User: How can an antibody grip a site where greasy side chains lie among arginines and strand backbone? The target is bacterial Gp41, and the binder is an Fv.

Target: MLARILRKLDSLREVPRPAGCKKLKGYKDLWRVRVGDWRVVYIIDDSSKLVSITRVAHRREVYE

Starting binder: VH: EVQLVESGGGLVQPGGSLRLSCAASGFTSNLYWDHWVRQAPGKGLEWVAYITTYLSSISYADSVKGRFTISADTSKNTAYLQMNSLRAEDTAVYYCARSPLIIPPGTYDVYWGQGTLVTVSS VL: DIQMTQSPSSLSASVGDRVTITCRASQSVYDDLAWYQQKPGKAPKLLIYSASSLQSGVPSRFSGSRSGTDFTLTISSLQPEDFATYYCQQDLLAPWTFGQGTKVEIK

Computed backbone of the complex, before any changes:
Amino acid sequence: MLARILRKLDSLREVPRPAGCKKLKGYKDLWRVRVGDWRVVYIIDDSSKLVSITRVAHRREVYE
Amino acid sequence: EVQLVESGGGLVQPGGSLRLSCAASGFTSNLYWDHWVRQAPGKGLEWVAYITTYLSSISYADSVKGRFTISADTSKNTAYLQMNSLRAEDTAVYYCARSPLIIPPGTYDVYWGQGTLVTVSS
Amino acid sequence: DIQMTQSPSSLSASVGDRVTITCRASQSVYDDLAWYQQKPGKAPKLLIYSASSLQSGVPSRFSGSRSGTDFTLTISSLQPEDFATYYCQQDLLAPWTFGQGTKVEIK
Repeated sequence: MLARILRKLDSLREVPRPAGCKKLKGYKDLWRVRVGDWRVVYIIDDSSKLVSITRVAHRREVYE
Repeated sequence: EVQLVESGGGLVQPGGSLRLSCAASGFTSNLYWDHWVRQAPGKGLEWVAYITTYLSSISYADSVKGRFTISADTSKNTAYLQMNSLRAEDTAVYYCARSPLIIPPGTYDVYWGQGTLVTVSS
Repeated sequence: DIQMTQSPSSLSASVGDRVTITCRASQSVYDDLAWYQQKPGKAPKLLIYSASSLQSGVPSRFSGSRSGTDFTLTISSLQPEDFATYYCQQDLLAPWTFGQGTKVEIK
């Protein structure tokens, strides 16, 4: 699972809006993706083409 | 035993520069954020910046952007805060803190150093 | 930026009292809220993470809850070692923001 999460983090640099990504309500560029039961929350800065990871957490709670 | 130790605090004149270090020991994970959080005398906590060891992600509070630079040397397990153009309002105890990049179920911890005092005064 | 408005700024209480401290986020932070305790001259100590999860080694008299953007720290029966300043903090995204603190003093 750790390796799969790290692969996902790496892939977000190249494809910041992959299939299954979701923009978090109330925020300009805050997004989340799933890796199994894990959630990756990140920011996309399109002008600089940067992705910044804010959280990686295992939760029942869903970022919606 | 895990430990964070800040160093580099002291007295400096306005407009001066100072470099803080946060030396970590006893940690087994290489997936974490290092933070700087400051507290002015008699005041609350203010987050300053973070750096992660993965993806080299960095962020700053608006109050320090352009003046402070966070960096890390993973070979020394040490984070740094370079503070330039210091102002009186930067006077504070500066804590470093380490939080996990990946938060496992049922376990979470944020480790803190003891703080280092920075005084900016004429 | 997400503002955390903490209330009250101070309170006086006796040992054995039930103490309630509230924190409101300016927008949804989901459950990404922590509560810290700080004693004079010491670093902050994590009490509650993810809004309601009790940190290991923290006494069960501490609890946290969430209703929308409103968060509550409760101390069910105040003990002498609980006289301190308490901070809420959102950790959803940078900049991490803290409430202004609540000082709990001896009545």

Advisor: It has to cover nonpolar surface while giving buried polar groups partners to replace water. The site spans helical L2, L6 and L9, strand residues W38 and I53 to H58, and loop residues such as Y27 and Y63.

Binder residues carry H: or L: for heavy or light chain, target residues have no prefix, and numbering is sequential along each chain. All structures and outcomes here come from a model's predictions, not from measurements. Each trial is compared with the parent, the best design so far.

User: What does H:Y50F/H:I103V do?

Advisor: It is predicted to be tolerated, with no real gain. H:Y50 only grazes I53, and phenylalanine has no lasting contact. In CDR-H3, valine keeps the backbone hydrogen bonds of H:I103 to V56 and H58, which need no particular side chain, and still lies against A57. The parent stays.

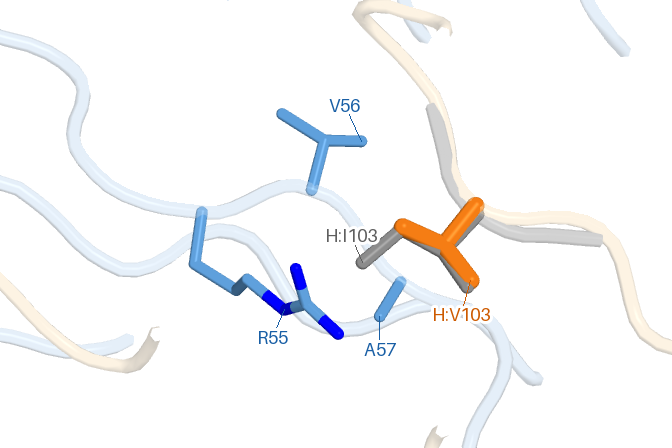
H:I103V beside R55, V56 and A57, with the old side chain gray, the new one orange and target residues blue. In every panel, a dashed line is a polar contact in that particular model; the text goes by what most predictions agree on, which may be fewer bonds.

User: And H:P105N/L:L92S?

Advisor: This pair is predicted to be severely damaging. In the parent, H:P105 rests against W38 and H58, while L:L92 in CDR-L3 covers Y27 and L30. Small polar replacements plausibly cover these surfaces poorly, but the variant cannot be placed reliably, and neither change can be blamed alone.

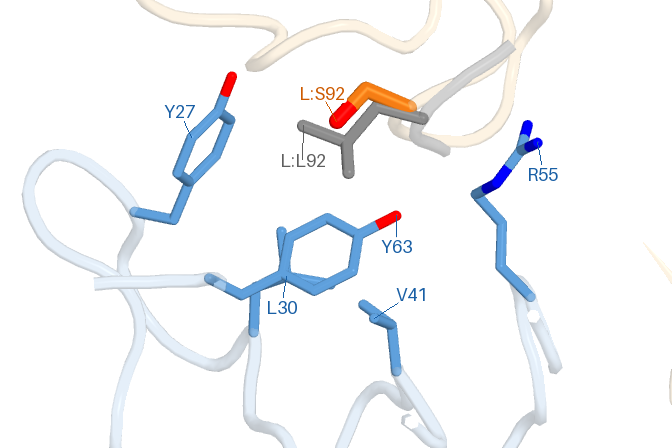
L:L92S near Y27, L30, V41, R55 and Y63, with the variant laid onto the parent's pose.

User: What about H:I102R?

Advisor: The variant is less likely to bind, by the model. This CDR-H3 isoleucine nestles against W38 and V56. Arginine's placement is uncertain, but the likely problem is a long, charged side chain on a nonpolar patch.

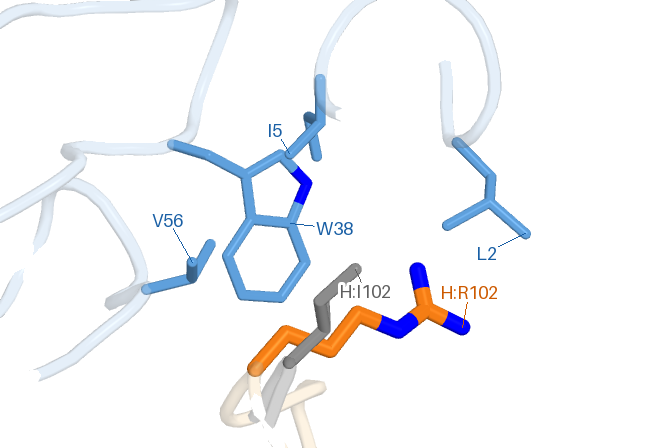
H:I102R with L2, I5, W38 and V56.

User: How does H:L55Y/H:P105H fare?

Advisor: It is level with the parent by the score. In CDR-H2, tyrosine keeps the leucine's contacts with L9 and I53, reaches R13 and V51, and hydrogen-bonds to L9's backbone. Histidine only skims W38 and H58, where proline sits snugly. Gain and loss may cancel, or both may matter little.

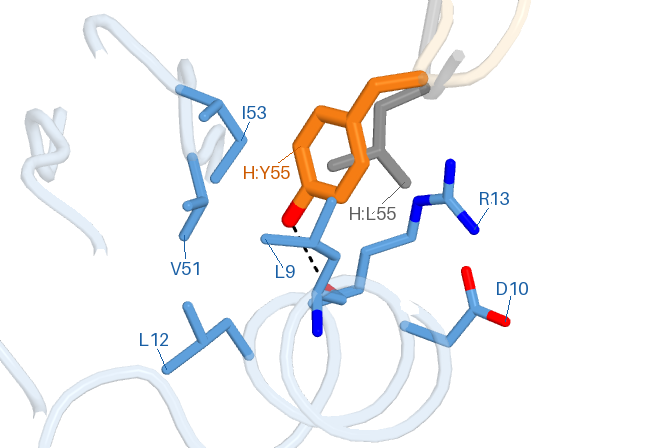
H:L55Y among L9, D10, L12, R13, V51 and I53.

User: Suppose the changes are H:Y54F/H:I102V.

Advisor: They are computed to be neutral. Without its hydroxyl, the CDR-H2 ring loses hydrogen bonds to D10 and L6's backbone, and leaves L9, yet still touches L6. Those bonds appear dispensable. Valine keeps W38 and V56 covered, consistent with H:102 needing nonpolar character more than isoleucine itself.

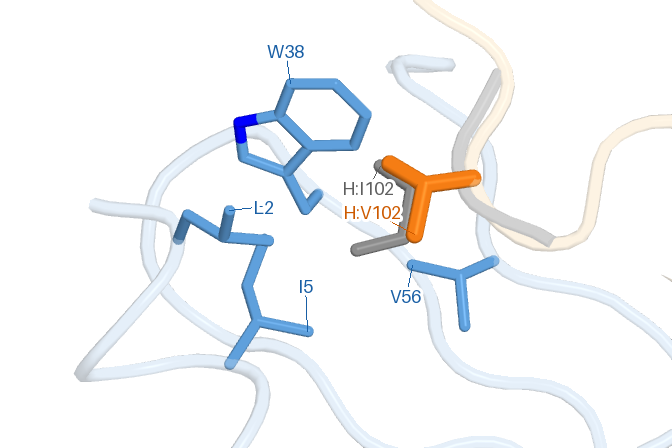
H:I102V next to L2, I5, W38 and V56.

User: What happens with H:Y50F/H:L101D?

Advisor: Binding is predicted to be weaker. H:L101 in CDR-H3 brushes I53 and V56, whereas aspartate brushes only V56, and CDR-H2 loses its contacts with L9. Since H:Y50F is tolerated in another pair, suspicion falls on the aspartate, whose charge may be costly to shield from water here.

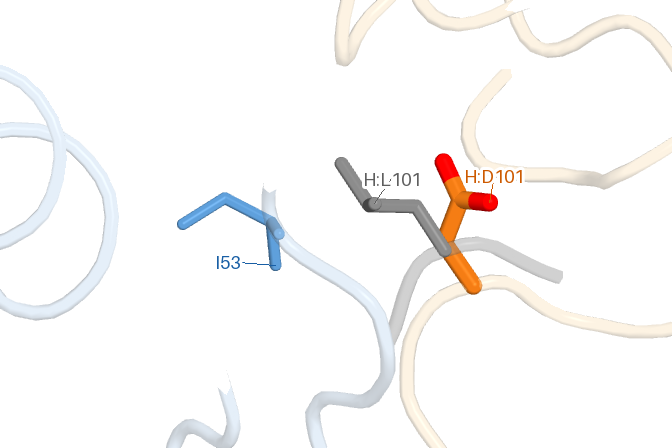
H:L101D near I53.

User: And H:L55I/L:Y30S?

Advisor: That combination is computed to be unfavorable. The parent's H:L55 meets L9 and I53, and its CDR-L1 residue L:Y30 lies against L24 and Y63. Isoleucine shifts a branch, while serine removes a whole ring. No dependable arrangement emerges, so this trial cannot separate their effects.

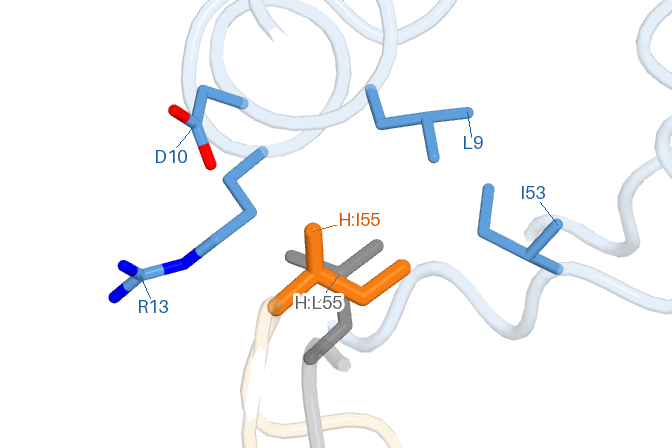
H:L55I with L9, D10, R13 and I53.

User: What does H:L55I do alone?

Advisor: It is predicted to be tolerated, leaving the parent in place. Isoleucine touches L9 and I53 as leucine does. By inference, the previous setback comes mainly from L:Y30S and the loss of its ring.

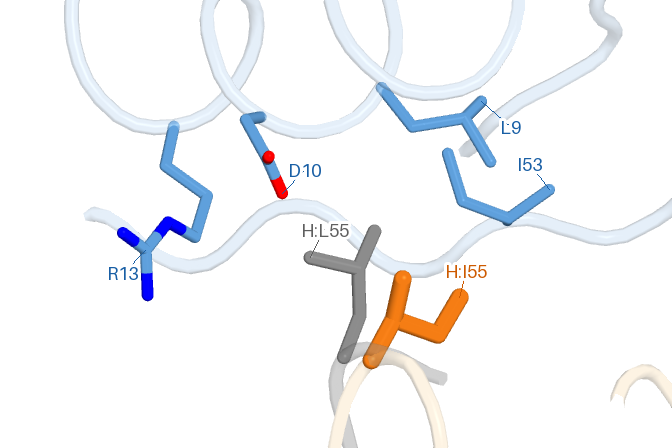
H:L55I on its own, beside L9, D10, R13 and I53.

User: How about L:Y30F/L:D91K?

Advisor: The variant is about as likely to bind as the parent, by the model. Phenylalanine keeps L24 but loses Y63. In CDR-L3, lysine gives up the aspartate's salt bridge and backbone hydrogen bond to R55, and hardly reaches it. The contacts do not explain why reversing this charge costs so little.

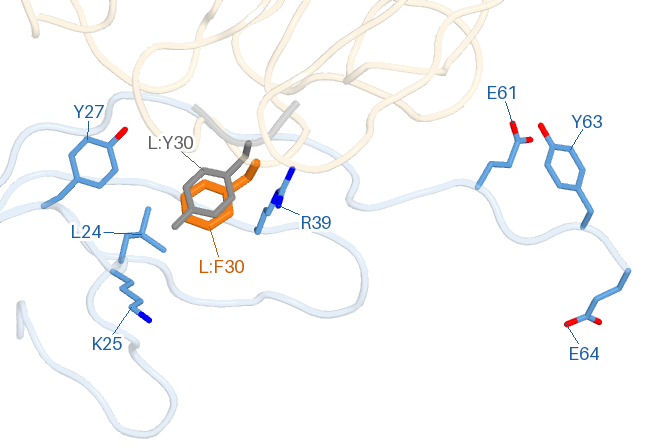
L:Y30F amid L24, K25, Y27, R39, E61, Y63 and E64.

User: Does L:L93V make a difference?

Advisor: Predicted binding is essentially unchanged. This CDR-L3 leucine spans Y27 and L30, and the shorter valine reaches only L30. Its contact with Y27 therefore seems expendable.

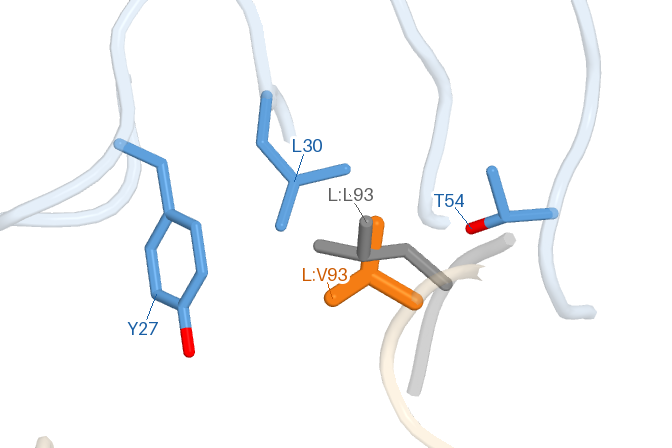
L:L93V near Y27, L30 and T54.

User: What comes of H:S56G/H:I103P?

Advisor: It is predicted to bind more tightly and becomes the parent. H:56 in CDR-H2 has no persistent target contact before or after. Proline, which lacks an amide hydrogen, loses the backbone bonds to V56 and H58 and only grazes W38 and V56. Its neighbor H:I102, however, now also reaches L2 and I5. A reshaped CDR-H3 may seat that isoleucine better, though glycine's share is unknown.

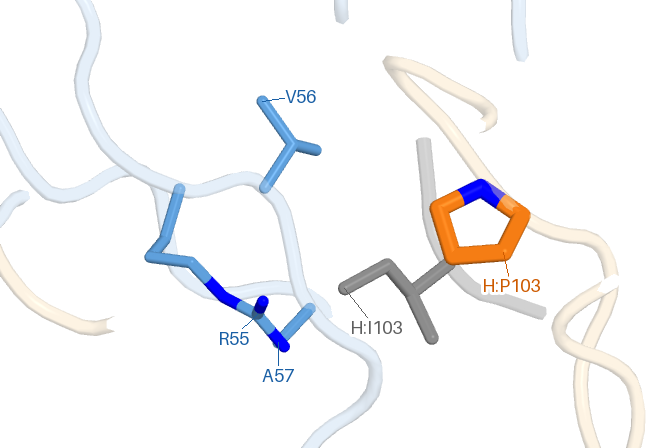
H:I103P alongside R55, V56 and A57.

User: What is the effect of H:L31I/H:L101I?

Advisor: The result is inferior by the score. H:L31 in CDR-H1 sits against L2 and L6, while isoleucine merely brushes L6. H:101 skims V56 either way. Poorer cover of the helix is the likelier cause, although neither change is isolated.

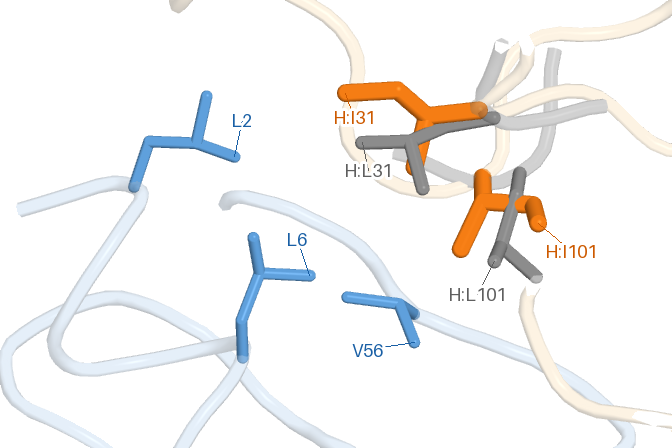
H:L31I/H:L101I with L2, L6 and V56.

User: And L:Y30H?

Advisor: It is predicted to bind more weakly. In this parent, the tyrosine contacts L24, V62 and Y63 and hydrogen-bonds to E64's backbone. Histidine retains only Y63. Taken with the serine and phenylalanine variants, this suggests that a large, hydrophobic ring reaching L24 matters more than the hydroxyl.

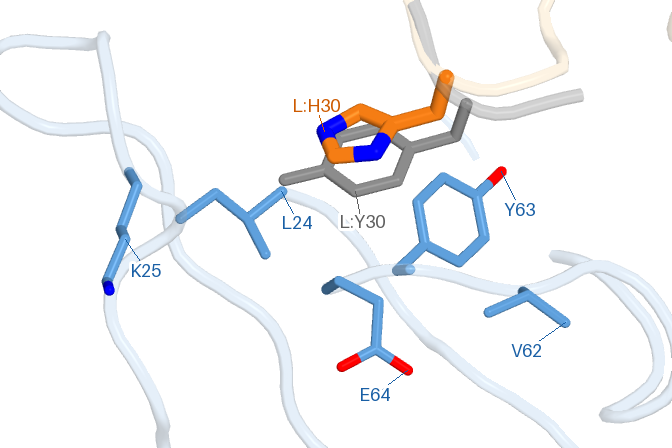
L:Y30H beside L24, K25, V62, Y63 and E64.

User: What about L:P95S?

Advisor: This change is computed to be favorable and is carried forward. Neither residue at this CDR-L3 position keeps contact with the target, so the effect is presumably indirect, perhaps through a freer backbone. H:I102 gains L6, H:Y108 settles against R55, and L:L93 trades Y27 for L30, while hydrogen bonds to D10 and Y27 elsewhere lapse.

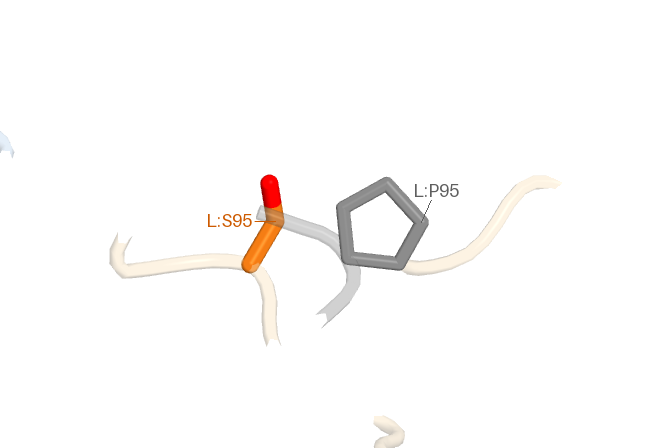
L:P95S, with no target residue close enough to be drawn.

User: How does H:P105K/L:S28R compare?

Advisor: Neither superior nor inferior by the score, it leaves the parent standing. Lysine keeps proline's contact with H58 but loses W38. In CDR-L1, arginine preserves serine's hydrogen bond to Y27, which runs through the binder's backbone and so can survive a different side chain.

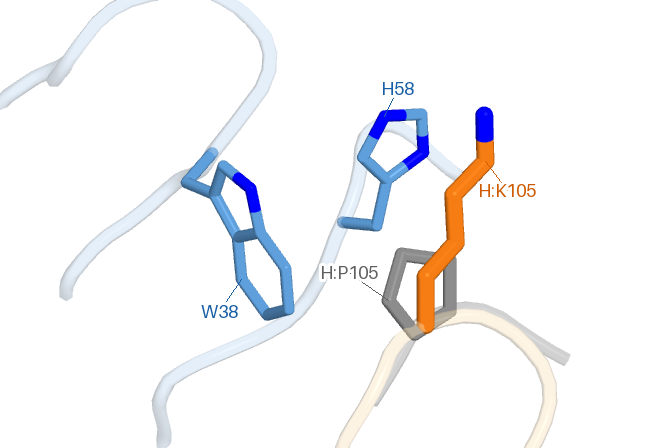
H:P105K next to W38 and H58.

User: And H:T52N/L:S28P?

Advisor: The pair is predicted to be advantageous and makes the new parent. H:52 in CDR-H2 forms no lasting target contact as either residue. Proline keeps the backbone bond to Y27, and L:S52 gains a hydrogen bond to R60. Proline might steady CDR-L1, but the contacts do not reveal which change helps.

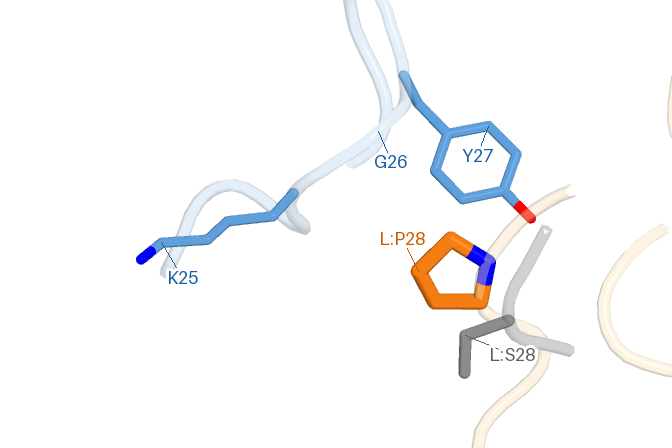
L:S28P beside K25, G26 and Y27.

User: What does L:L92Y/L:A94T do?

Advisor: The variant is far less likely to bind, by the model. L:L92 fits against Y27, L30 and V41, with its backbone bonded to T54. Tyrosine loses both V41 and that bond. Threonine still bonds to T54's backbone, but alanine's backbone-to-backbone pairing is gone. H:Y108 also lets go of R55, and H:L31 of L2. The added bulk may pry CDR-L3 off the strand, with either change or both responsible.

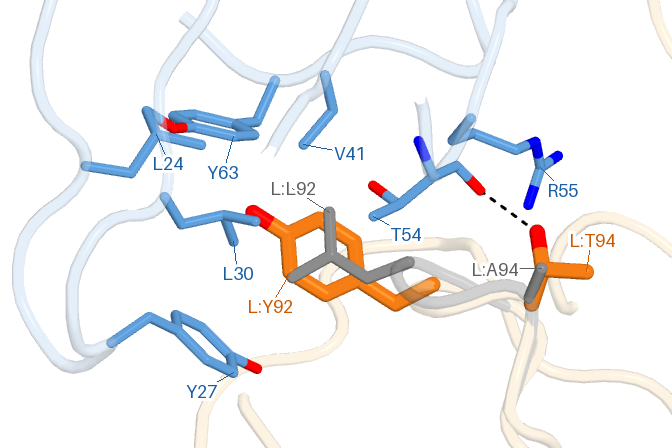
L:L92Y/L:A94T among L24, Y27, L30, V41, T54, R55 and Y63.

User: Which design is best overall?

Advisor: It is the one carrying H:T52N/H:S56G/H:I103P/L:S28P/L:P95S. It is far superior to the start by the score, and its interface is confidently predicted.

Final binder: VH: EVQLVESGGGLVQPGGSLRLSCAASGFTSNLYWDHWVRQAPGKGLEWVAYINTYLGSISYADSVKGRFTISADTSKNTAYLQMNSLRAEDTAVYYCARSPLIPPPGTYDVYWGQGTLVTVSS VL: DIQMTQSPSSLSASVGDRVTITCRASQPVYDDLAWYQQKPGKAPKLLIYSASSLQSGVPSRFSGSRSGTDFTLTISSLQPEDFATYYCQQDLLASWTFGQGTKVEIK

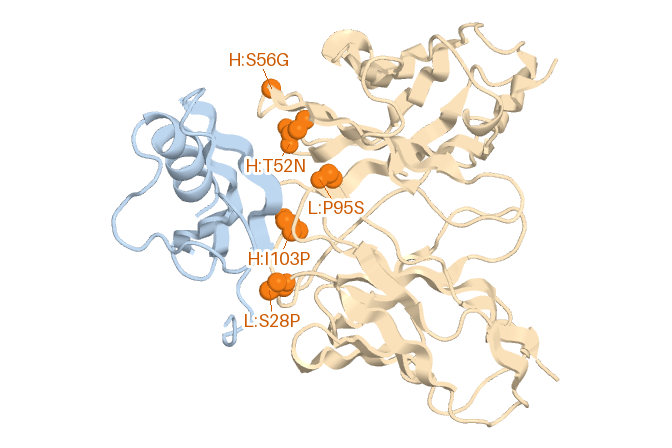
The whole final complex, with the target pale blue, the binder pale orange and side chains that differ from the start as orange spheres.

User: So what does this target want from a binder?

Advisor: The predictions favor well-fitted nonpolar cover. That means a branched hydrophobic residue at H:102 against L2, I5, L6, W38 and V56, leucine at H:31 on the helix, and a large hydrophobic ring at L:30 against L24. They also favor keeping L:L92 against Y27, L30 and V41, with its backbone and that of L:A94 bonded to T54. Both trials that alter L:92 fare very badly, though each includes another change.

H:W33 covers I53 and T54, and L:D32 forms salt bridges with R39 and R55, but neither is varied. H:54, H:55 and L:93 accept other hydrophobic residues, and the L:D91 salt bridge appears optional. The predicted gains come with proline or glycine being added or removed in the loops, apparently helping nearby residues to fit.

The predictions argue against arginine at H:102 and histidine at L:30. Less directly, they argue against aspartate at H:101, isoleucine at H:31, serine at L:30, and much smaller or bulkier side chains at L:92.